Q: What surface does this minibinder cover? Its target is a bacterial rubrerythrin diiron-binding domain-containing protein.

Target: MTRGGHMRKPGLAGGKKSPASALERALRFEREGMRFFTAAAAKSMDPFARQVFSLLAKMETKHMEDIKAIARKLEEEGKFPKVASAPHDARMRLFRREHTRIRKEKVISGEAADGMRKALAFEAMGREMYARMSKNATNPQEKRFFKLLAGEEDTHFGIIYEYLDFLESQGLRMQDG

Starting binder: MTRRERLRKIFIELMKPFGISPSSRRFRRLFGVFLNFIENGLSIEEASAIIRRIVIRHGLAER

A model of the two together, with the target as the first chain:
Amino acid sequence: MTRGGHMRKPGLAGGKKSPASALERALRFEREGMRFFTAAAAKSMDPFARQVFSLLAKMETKHMEDIKAIARKLEEEGKFPKVASAPHDARMRLFRREHTRIRKEKVISGEAADGMRKALAFEAMGREMYARMSKNATNPQEKRFFKLLAGEEDTHFGIIYEYLDFLESQGLRMQDG
Amino acid sequence: MTRRERLRKIFIELMKPFGISPSSRRFRRLFGVFLNFIENGLSIEEASAIIRRIVIRHGLAER
């Protein structure tokens, strides 16, 4: 086992066309996101930022769980399983509701804002990776799965972006940290 | 000219079709995302394409 197996962004192109290799790359990406958001939550002194980063870590963990379940069925059955159409909508509605409920709290530090900008970039790269995986897949269920993940990453981006835009439009002071 | 200054000039041109002023908060936020793409190893061309898609998908153009 080589030590060079760590996550590389240039590897977004599908060199191997197997569903298993695509799921492996997706799992590595989601694990990286979960670690990033978990660390960001732990370092944040801003209670609001901690809640947002914790929720994002939880959503990345859910993606990891879904990918692992698909991978297990692929191994057991030798084919990509049927993909449910919308198992994650309830979590997105909960995330938005919680975000809206606490949106009136001031963002206290520039460090938190910087972390959220990094989160935006991470979500956007995830969306692009999953969109490419969907386009490159030949199996309709595989295309569907990655298209759904691309949509969820884009929704995460939009929610974080709208929150930052809302804070600035309300004239709320953002602390430089 | 520093690399950041050169990247900013490129980004100004990227934002012109969308009406996003270099002085705007939206410009600053999107430029930060653009720089993060570059830091993560994306080419300027790749990062620019992603930003264009973001602006379109999220309706971020200004008039």

A: It covers a helical face where the target's Leu120, Ala121, Ala124, Met125, Phe157, Tyr161 and Leu164 lie among charged residues, including Arg127, Glu128, Asp154, Asp165 and Glu168. The binder meets it with helices 2 and 3. All structures and outcomes here are computed predictions, not laboratory measurements. Substitutions are always in the 63-residue binder, and residues numbered above 100 are the target's.

Q: What does Ile50Tyr+His58Asn do?

A: In helix 3, Ile50 rests against Glu128, while His58 hydrogen-bonds to Asp154 and touches Phe157. The modelled interaction gets much weaker. The binder cannot be placed reliably, so there are no new contacts to interpret, and neither substitution can be singled out.

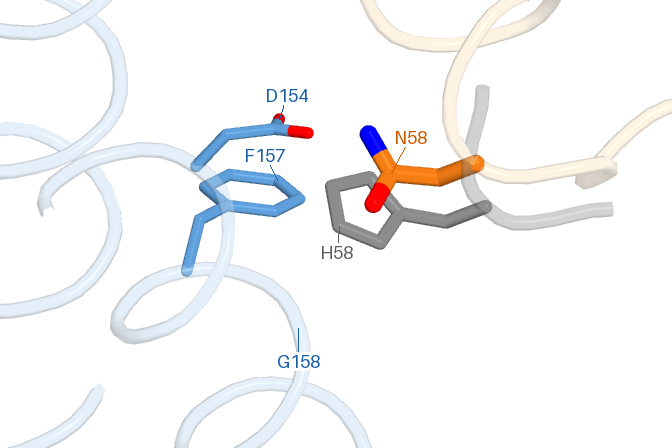
His58Asn, with the old side chain gray, the new one orange, and target residues Asp154, Phe157 and Gly158 blue. Each close-up shows one of several predicted models, with close polar atoms joined by dashes; the text goes by what most predictions agree on, which may be fewer bonds.

Q: And Ile54Leu+Arg57Glu, in the same helix?

A: Ile54 touches Phe157, and Arg57 forms salt bridges with Glu128 and Asp154, close to the like-charged Arg127. This pair weakens the modelled interaction greatly. Leu54 still meets Phe157, while Glu57 pairs with Arg127 but sits near Asp154. Losing the acidic partners and facing repulsion probably outweighs the new bridge.

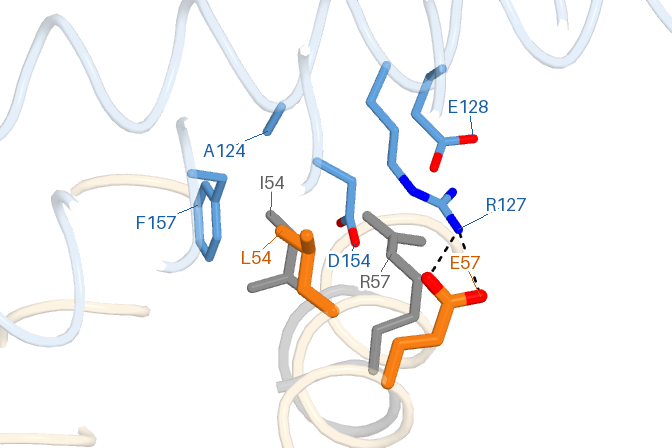
Ile54Leu+Arg57Glu with target Arg127, Glu128, Asp154 and Phe157.

Q: What about Gly32Ala?

A: Gly32, in helix 2, has no lasting target contact. The modelled interaction stays about the same, so the baseline, the best design so far, remains the start. Ala32 reaches Arg117, apparently adding little here.

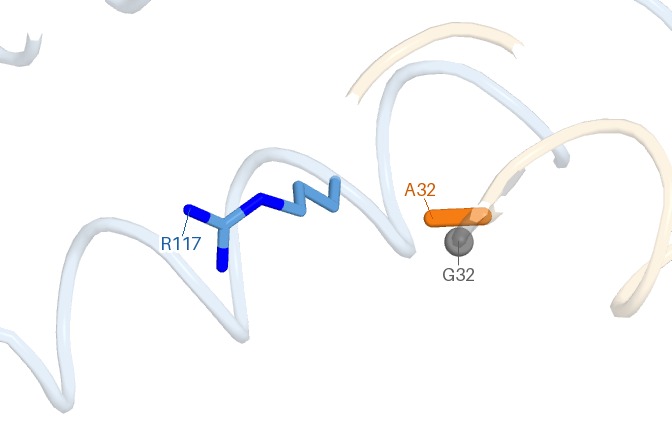
Gly32Ala with target Arg117.

Q: How does Arg26Asn fare?

A: Arg26, in helix 2, hydrogen-bonds to Tyr161. The modelled interaction gets stronger, and this becomes the baseline. Asn26 keeps the bond and also lies against Tyr161, while binder Arg29 gains contact with Met174. A shorter polar side chain may fit better beside the ring.

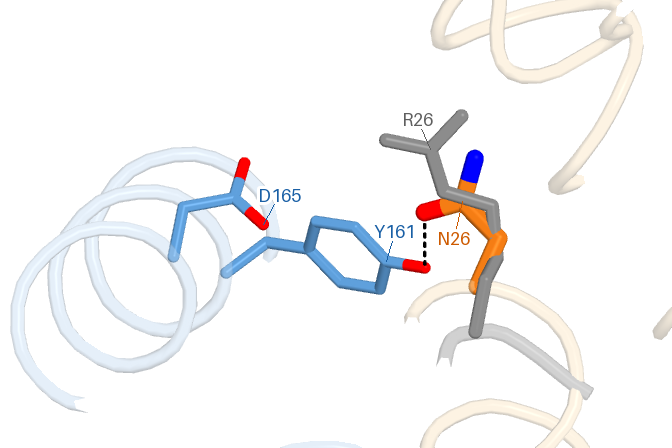
Arg26Asn with target Tyr161 and Asp165.

Q: What happens with Leu30Gln?

A: Leu30, a helical turn along, also touches Tyr161. The result is a far weaker modelled interaction. Gln30 still reaches the tyrosine, but binder Arg29 loses Met174. A polar amide is probably a poor replacement for leucine against this aromatic surface.

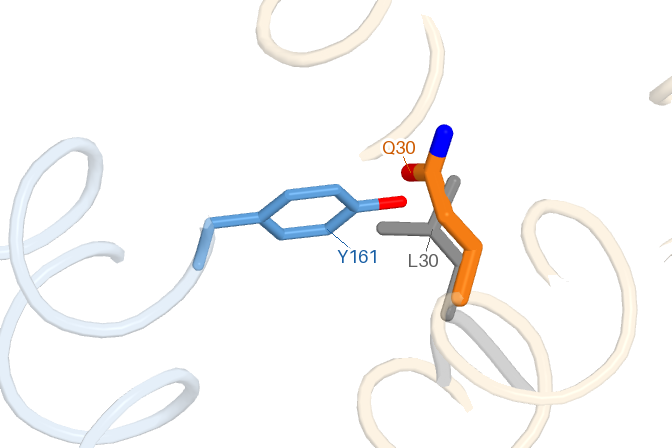
Leu30Gln with target Tyr161.

Q: And Arg4Gln, in helix 1?

A: Arg4 touches Asp176 and hydrogen-bonds to its backbone. The modelled interaction is essentially unchanged, and Arg4 stays. Gln4 has no persistent target contact, suggesting that this link contributes little.

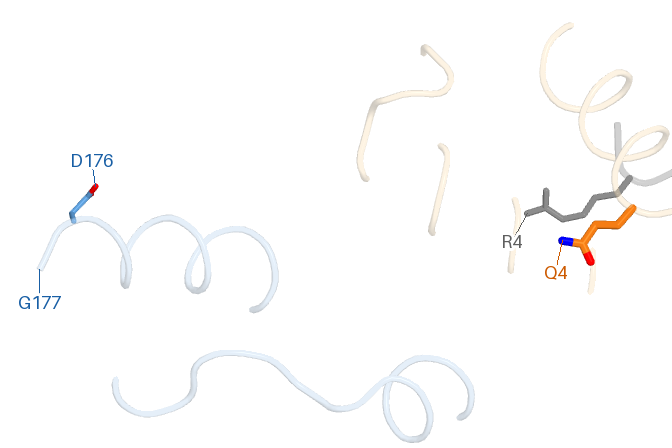
Arg4Gln with target Asp176 and Gly177.

Q: What does the step Arg28Asp+Asn40Val bring?

A: In helix 2, Arg28 only grazes Glu168, Met174 and Asp176, while Asn40 lies against Met125. The modelled interaction strengthens, and both substitutions enter the baseline. Asp28 makes no stable contact, Val40 keeps Met125, and binder Arg25 gains Ser169. Nonpolar valine plausibly suits methionine better, though the two effects are not separated.

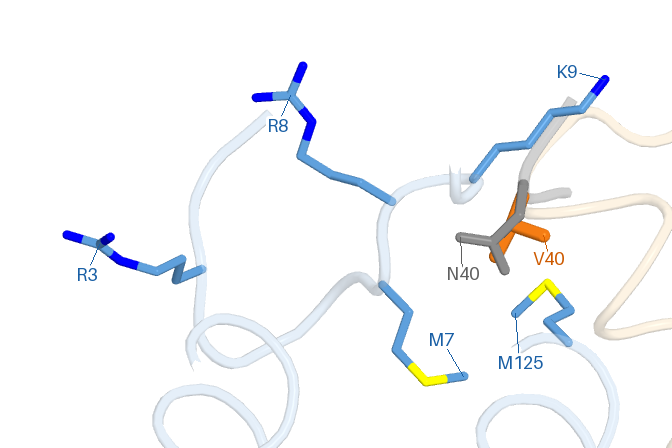
Asn40Val with target Met125, Met7, Arg8 and Lys9.

Q: What about Arg25Asn?

A: Arg25, early in helix 2, forms a salt bridge with Asp165 and touches Glu168 and Ser169. The modelled interaction gets weaker. Asn25 merely brushes Glu168, probably lacking the reach and charge that suit this acidic patch.

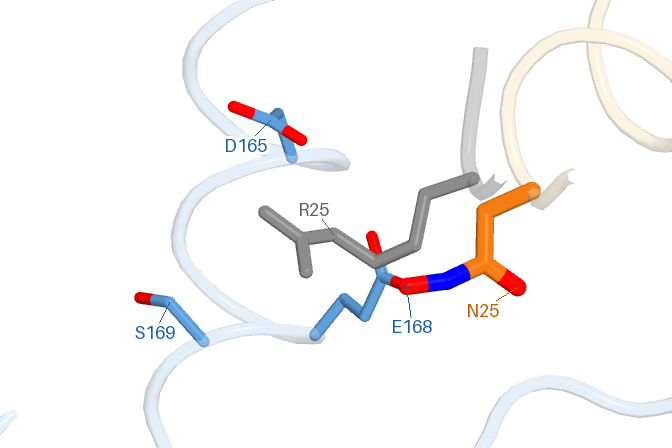
Arg25Asn with target Asp165, Glu168 and Ser169.

Q: And the combination Arg25Asn+Arg29Asn+Ile54Tyr?

A: Arg25 pairs with Asp165, and Ile54 meets Phe157. Arg29, in helix 2, lies along Leu120, Tyr161 and Leu164, hydrogen-bonds to Tyr161, and bridges to Asp165 and Glu168. Here the modelled interaction weakens sharply. Asn25 touches Glu168, Asn29 bonds to Arg117 while keeping Tyr161 and Leu164, and Tyr54 adds Ala124. Removing both positive charges from the acidic patch may be responsible, but tyrosine's bulk could also matter.

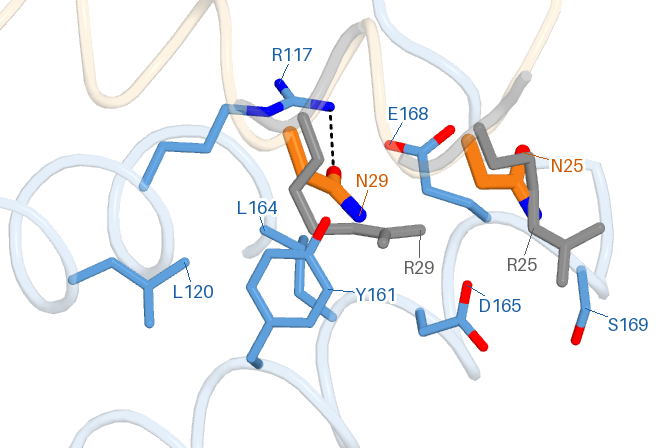
Arg25Asn+Arg29Asn with target Arg117, Tyr161, Leu164, Asp165 and Glu168.

Q: How does Arg29Ile+Ile50Thr compare?

A: Arg29 has that broad network around Tyr161, and Ile50 touches Glu128. The modelled interaction holds about level, leaving the baseline unchanged. Ile29 contacts Tyr161, Leu164, Asp165 and Met174, and Thr50 retains Glu128. Nonpolar contact may compensate for the lost salt bridges.

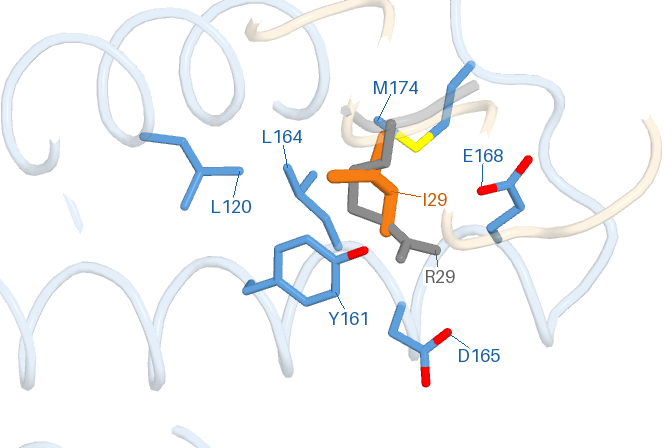
Arg29Ile with target Tyr161, Leu164, Asp165 and Met174.

Q: What about Asp28Arg+Arg29Ile+Phe37Leu?

A: Asp28 has no regular partner, Arg29 bridges to Asp165 and Glu168, and Phe37, also in helix 2, covers Ala121, Ala124 and Met125. Little changes in the modelled interaction, so none is kept. Arg28 pairs with Glu168, Ile29 meets Tyr161, Leu164 and Asp165, and Leu37 keeps Ala121 and Met125 but misses Ala124. Gains and losses may cancel.

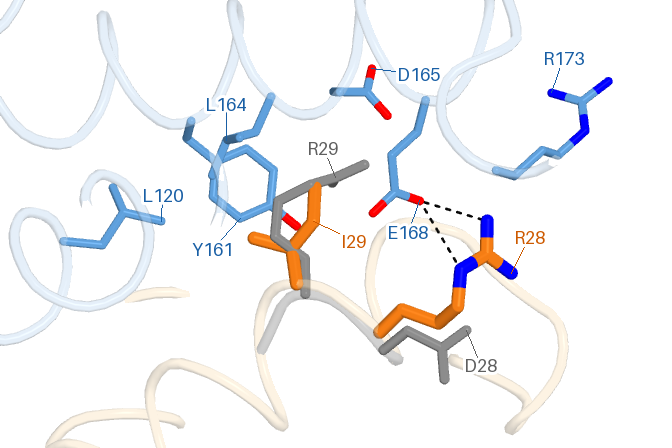
Asp28Arg+Arg29Ile with target Tyr161, Leu164, Asp165 and Glu168.

Q: And Arg29Ile+Gly32Ala+Gly41Asn?

A: Arg29 holds the same network, Gly32 skims Arg117, and Gly41, in a loop, just reaches the target's Lys9. The modelled interaction gets stronger, and all three join the baseline. Ile29 lies against Tyr161, Leu164, Asp165 and Glu168, Ala32 meets Arg117, and Asn41 has no lasting contact. Isoleucine and helix-favoring alanine may seat the helix better together, but this step cannot divide the credit.

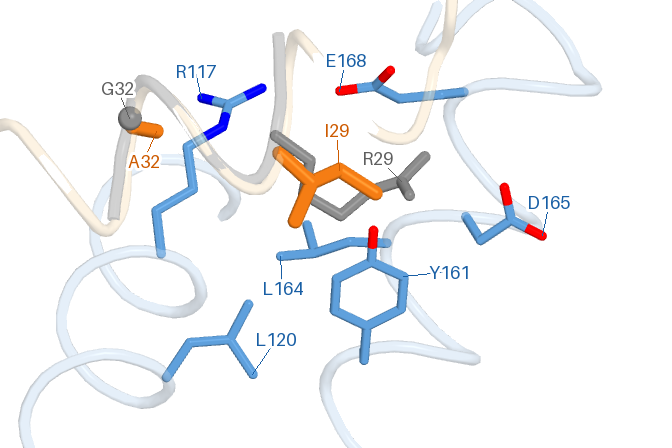
Arg29Ile+Gly32Ala with target Arg117, Tyr161, Leu164, Asp165 and Glu168.

Q: What does Asn26Trp do?

A: Asn26 hydrogen-bonds to Tyr161. With tryptophan, the modelled interaction becomes much weaker. Trp26 touches Tyr161 and Asp165 without that bond, while binder Arg25 loses Ser169 and binder Ile29 loses Asp165. The large ring probably disturbs its neighbors' fit.

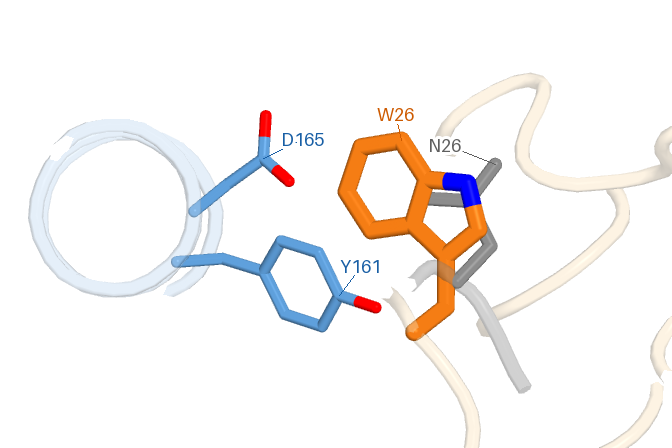
Asn26Trp with target Tyr161 and Asp165.

Q: How about Asp28Asn+Ile29Val?

A: Asp28 now sits near the like-charged Glu168, and Ile29 touches Tyr161, Leu164, Asp165 and Glu168. The modelled interaction is about as strong as before, and the baseline stands. Asn28 hydrogen-bonds to Glu168, while Val29 keeps only Tyr161 and Leu164. Relief from repulsion may offset the smaller contact surface.

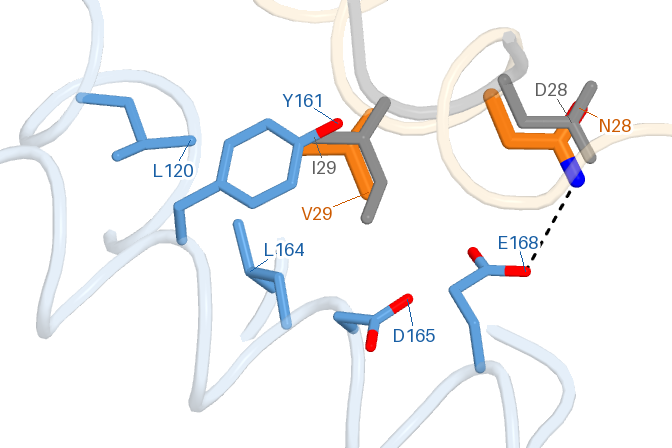
Asp28Asn+Ile29Val with target Tyr161, Leu164, Asp165 and Glu168.

Q: What follows from Ile50Gly?

A: Ile50 rests against Glu128. The modelled interaction weakens greatly. Gly50 has no dependable target contact, and binder Arg57 loses its close fit against Asp154. Glycine removes the side chain and may also loosen helix 3.

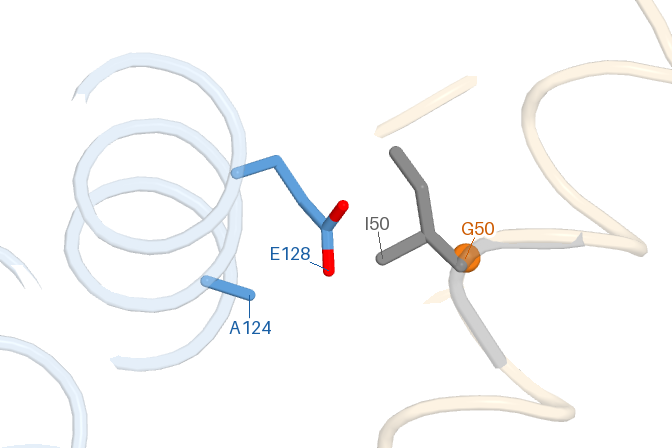
Ile50Gly with target Ala124 and Glu128.

Q: And Asn26His+Phe37Ala?

A: Asn26 bonds to Tyr161, and Phe37 spans Ala121, Ala124 and Met125. This step leaves the modelled interaction far weaker. His26 preserves the bond, but Ala37 scarcely reaches Ala121. Elsewhere on the binder, Asn36 loses Ala121 and Ile29 loses Glu168, though Leu42 gains Met125. Uncovering the nonpolar patch seems the likelier cause, although histidine may contribute.

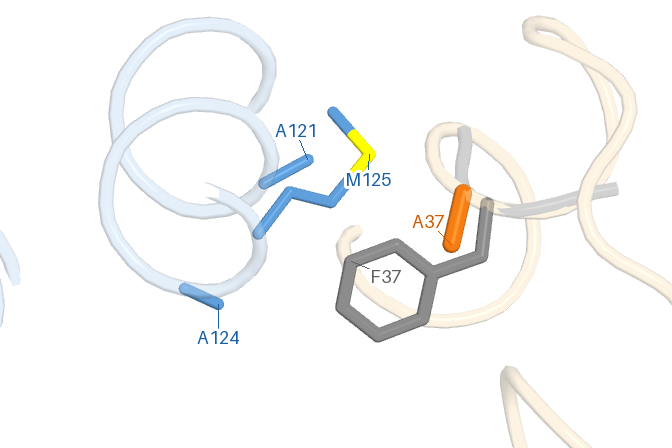
Phe37Ala with target Ala121, Ala124 and Met125.

Q: What about Ala32Leu+Asn36Tyr+Glu39Arg, all in helix 2?

A: Ala32 touches Arg117, Asn36 meets Lys118 and Ala121, and Glu39 grazes Lys118. The modelled interaction comes out weaker. Leu32 adds Met174, Tyr36 keeps the same partners, and Arg39 has no settled contact. These contacts do not explain the decline.

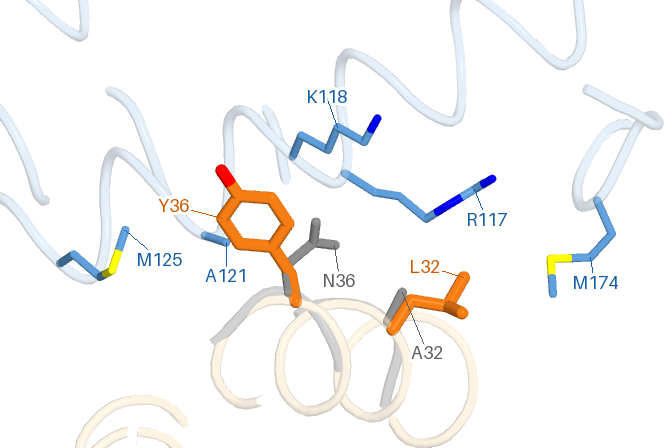
Ala32Leu+Asn36Tyr with target Arg117, Lys118, Ala121 and Met174.

Q: How does Asn26Trp+Asp28Trp+Ile29Asn fare?

A: Asn26 bonds to Tyr161, Asp28 lies near Glu168, and Ile29 covers the surface around Tyr161 and Leu164. The modelled interaction gets much weaker. Trp26 does hydrogen-bond to Tyr161 here, Trp28 touches Asp176, and Asn29 bonds to Arg117 and meets Leu164. However, binder Arg25 loses contact with Glu168 and Ser169, and binder Leu30 loses Tyr161. Added bulk and lost nonpolar surface may both unseat helix 2.

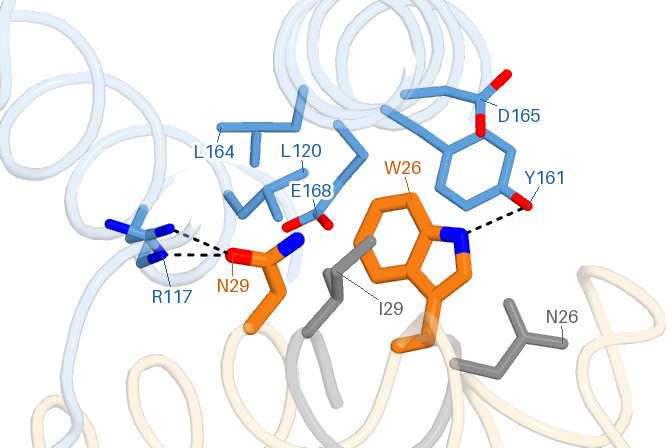
Asn26Trp+Ile29Asn with target Arg117, Tyr161 and Leu164.

Q: What does Ile29Arg do by itself?

A: Ile29 touches Tyr161, Leu164, Asp165 and Glu168. Restoring arginine makes the modelled interaction weaker, even though Arg29 regains its hydrogen bond to Tyr161 and salt bridges to Asp165 and Glu168. Isoleucine is therefore preferred in this background, perhaps because the bridges do not repay the cost of drawing charges out of water.

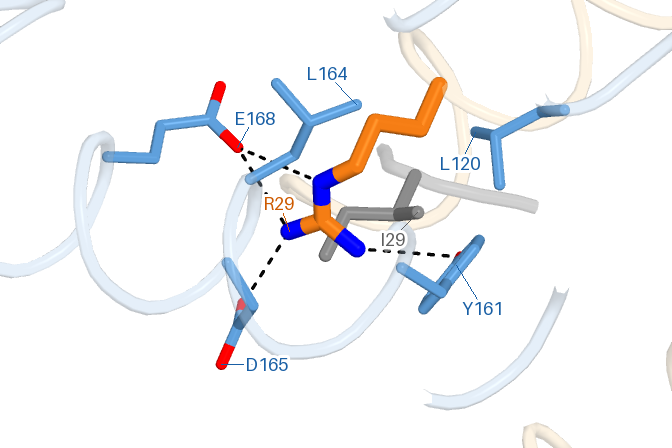
Ile29Arg with target Tyr161, Leu164, Asp165 and Glu168.

Q: Which design is best overall?

A: The one carrying Arg26Asn+Arg28Asp+Arg29Ile+Gly32Ala+Asn40Val+Gly41Asn. Its modelled interaction is much stronger than the starting binder's, and its interface is confidently predicted.

Final binder: MTRRERLRKIFIELMKPFGISPSSRNFDILFAVFLNFIEVNLSIEEASAIIRRIVIRHGLAER

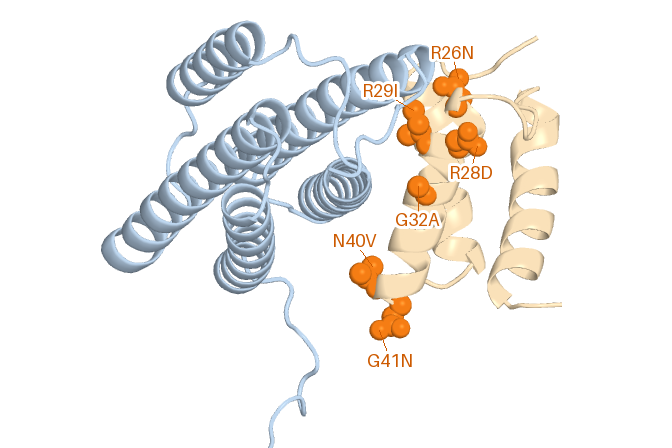
The whole final complex, with the target pale blue, the binder pale orange, and side chains that differ from the start as orange spheres.

Q: What does this target want from a binder?

A: Around the target's Tyr161 and Leu164, the predictions favor a compact hydrogen-bonding residue at binder position 26 and nonpolar side chains at 29 and 30, with binder Arg25 reaching the neighboring acidic patch. Isoleucine's advantage at 29 shows only alongside the binder's Ala32 and Asn41.

Over the target's Leu120, Ala121, Ala124 and Met125, they favor nonpolar cover, supplied by the binder's Val33, Phe37 and Val40, although Val33 is never varied and leucine may serve at 37. In helix 3, the best design keeps Ile50 and Arg53 against Glu128, Arg57 pairing with Glu128 and Asp154, and Ile54 and His58 beside Phe157. Binder positions 4 and 28 appear more tolerant.

The predictions disfavor asparagine at 25, tryptophan at 26, glutamine at 30 and glycine at 50. Less certainly, since these come with other substitutions, they also argue against alanine at 37, a negative charge at 57, tyrosine at 50 with asparagine at 58, and enlarging 32, 36 and 39 together.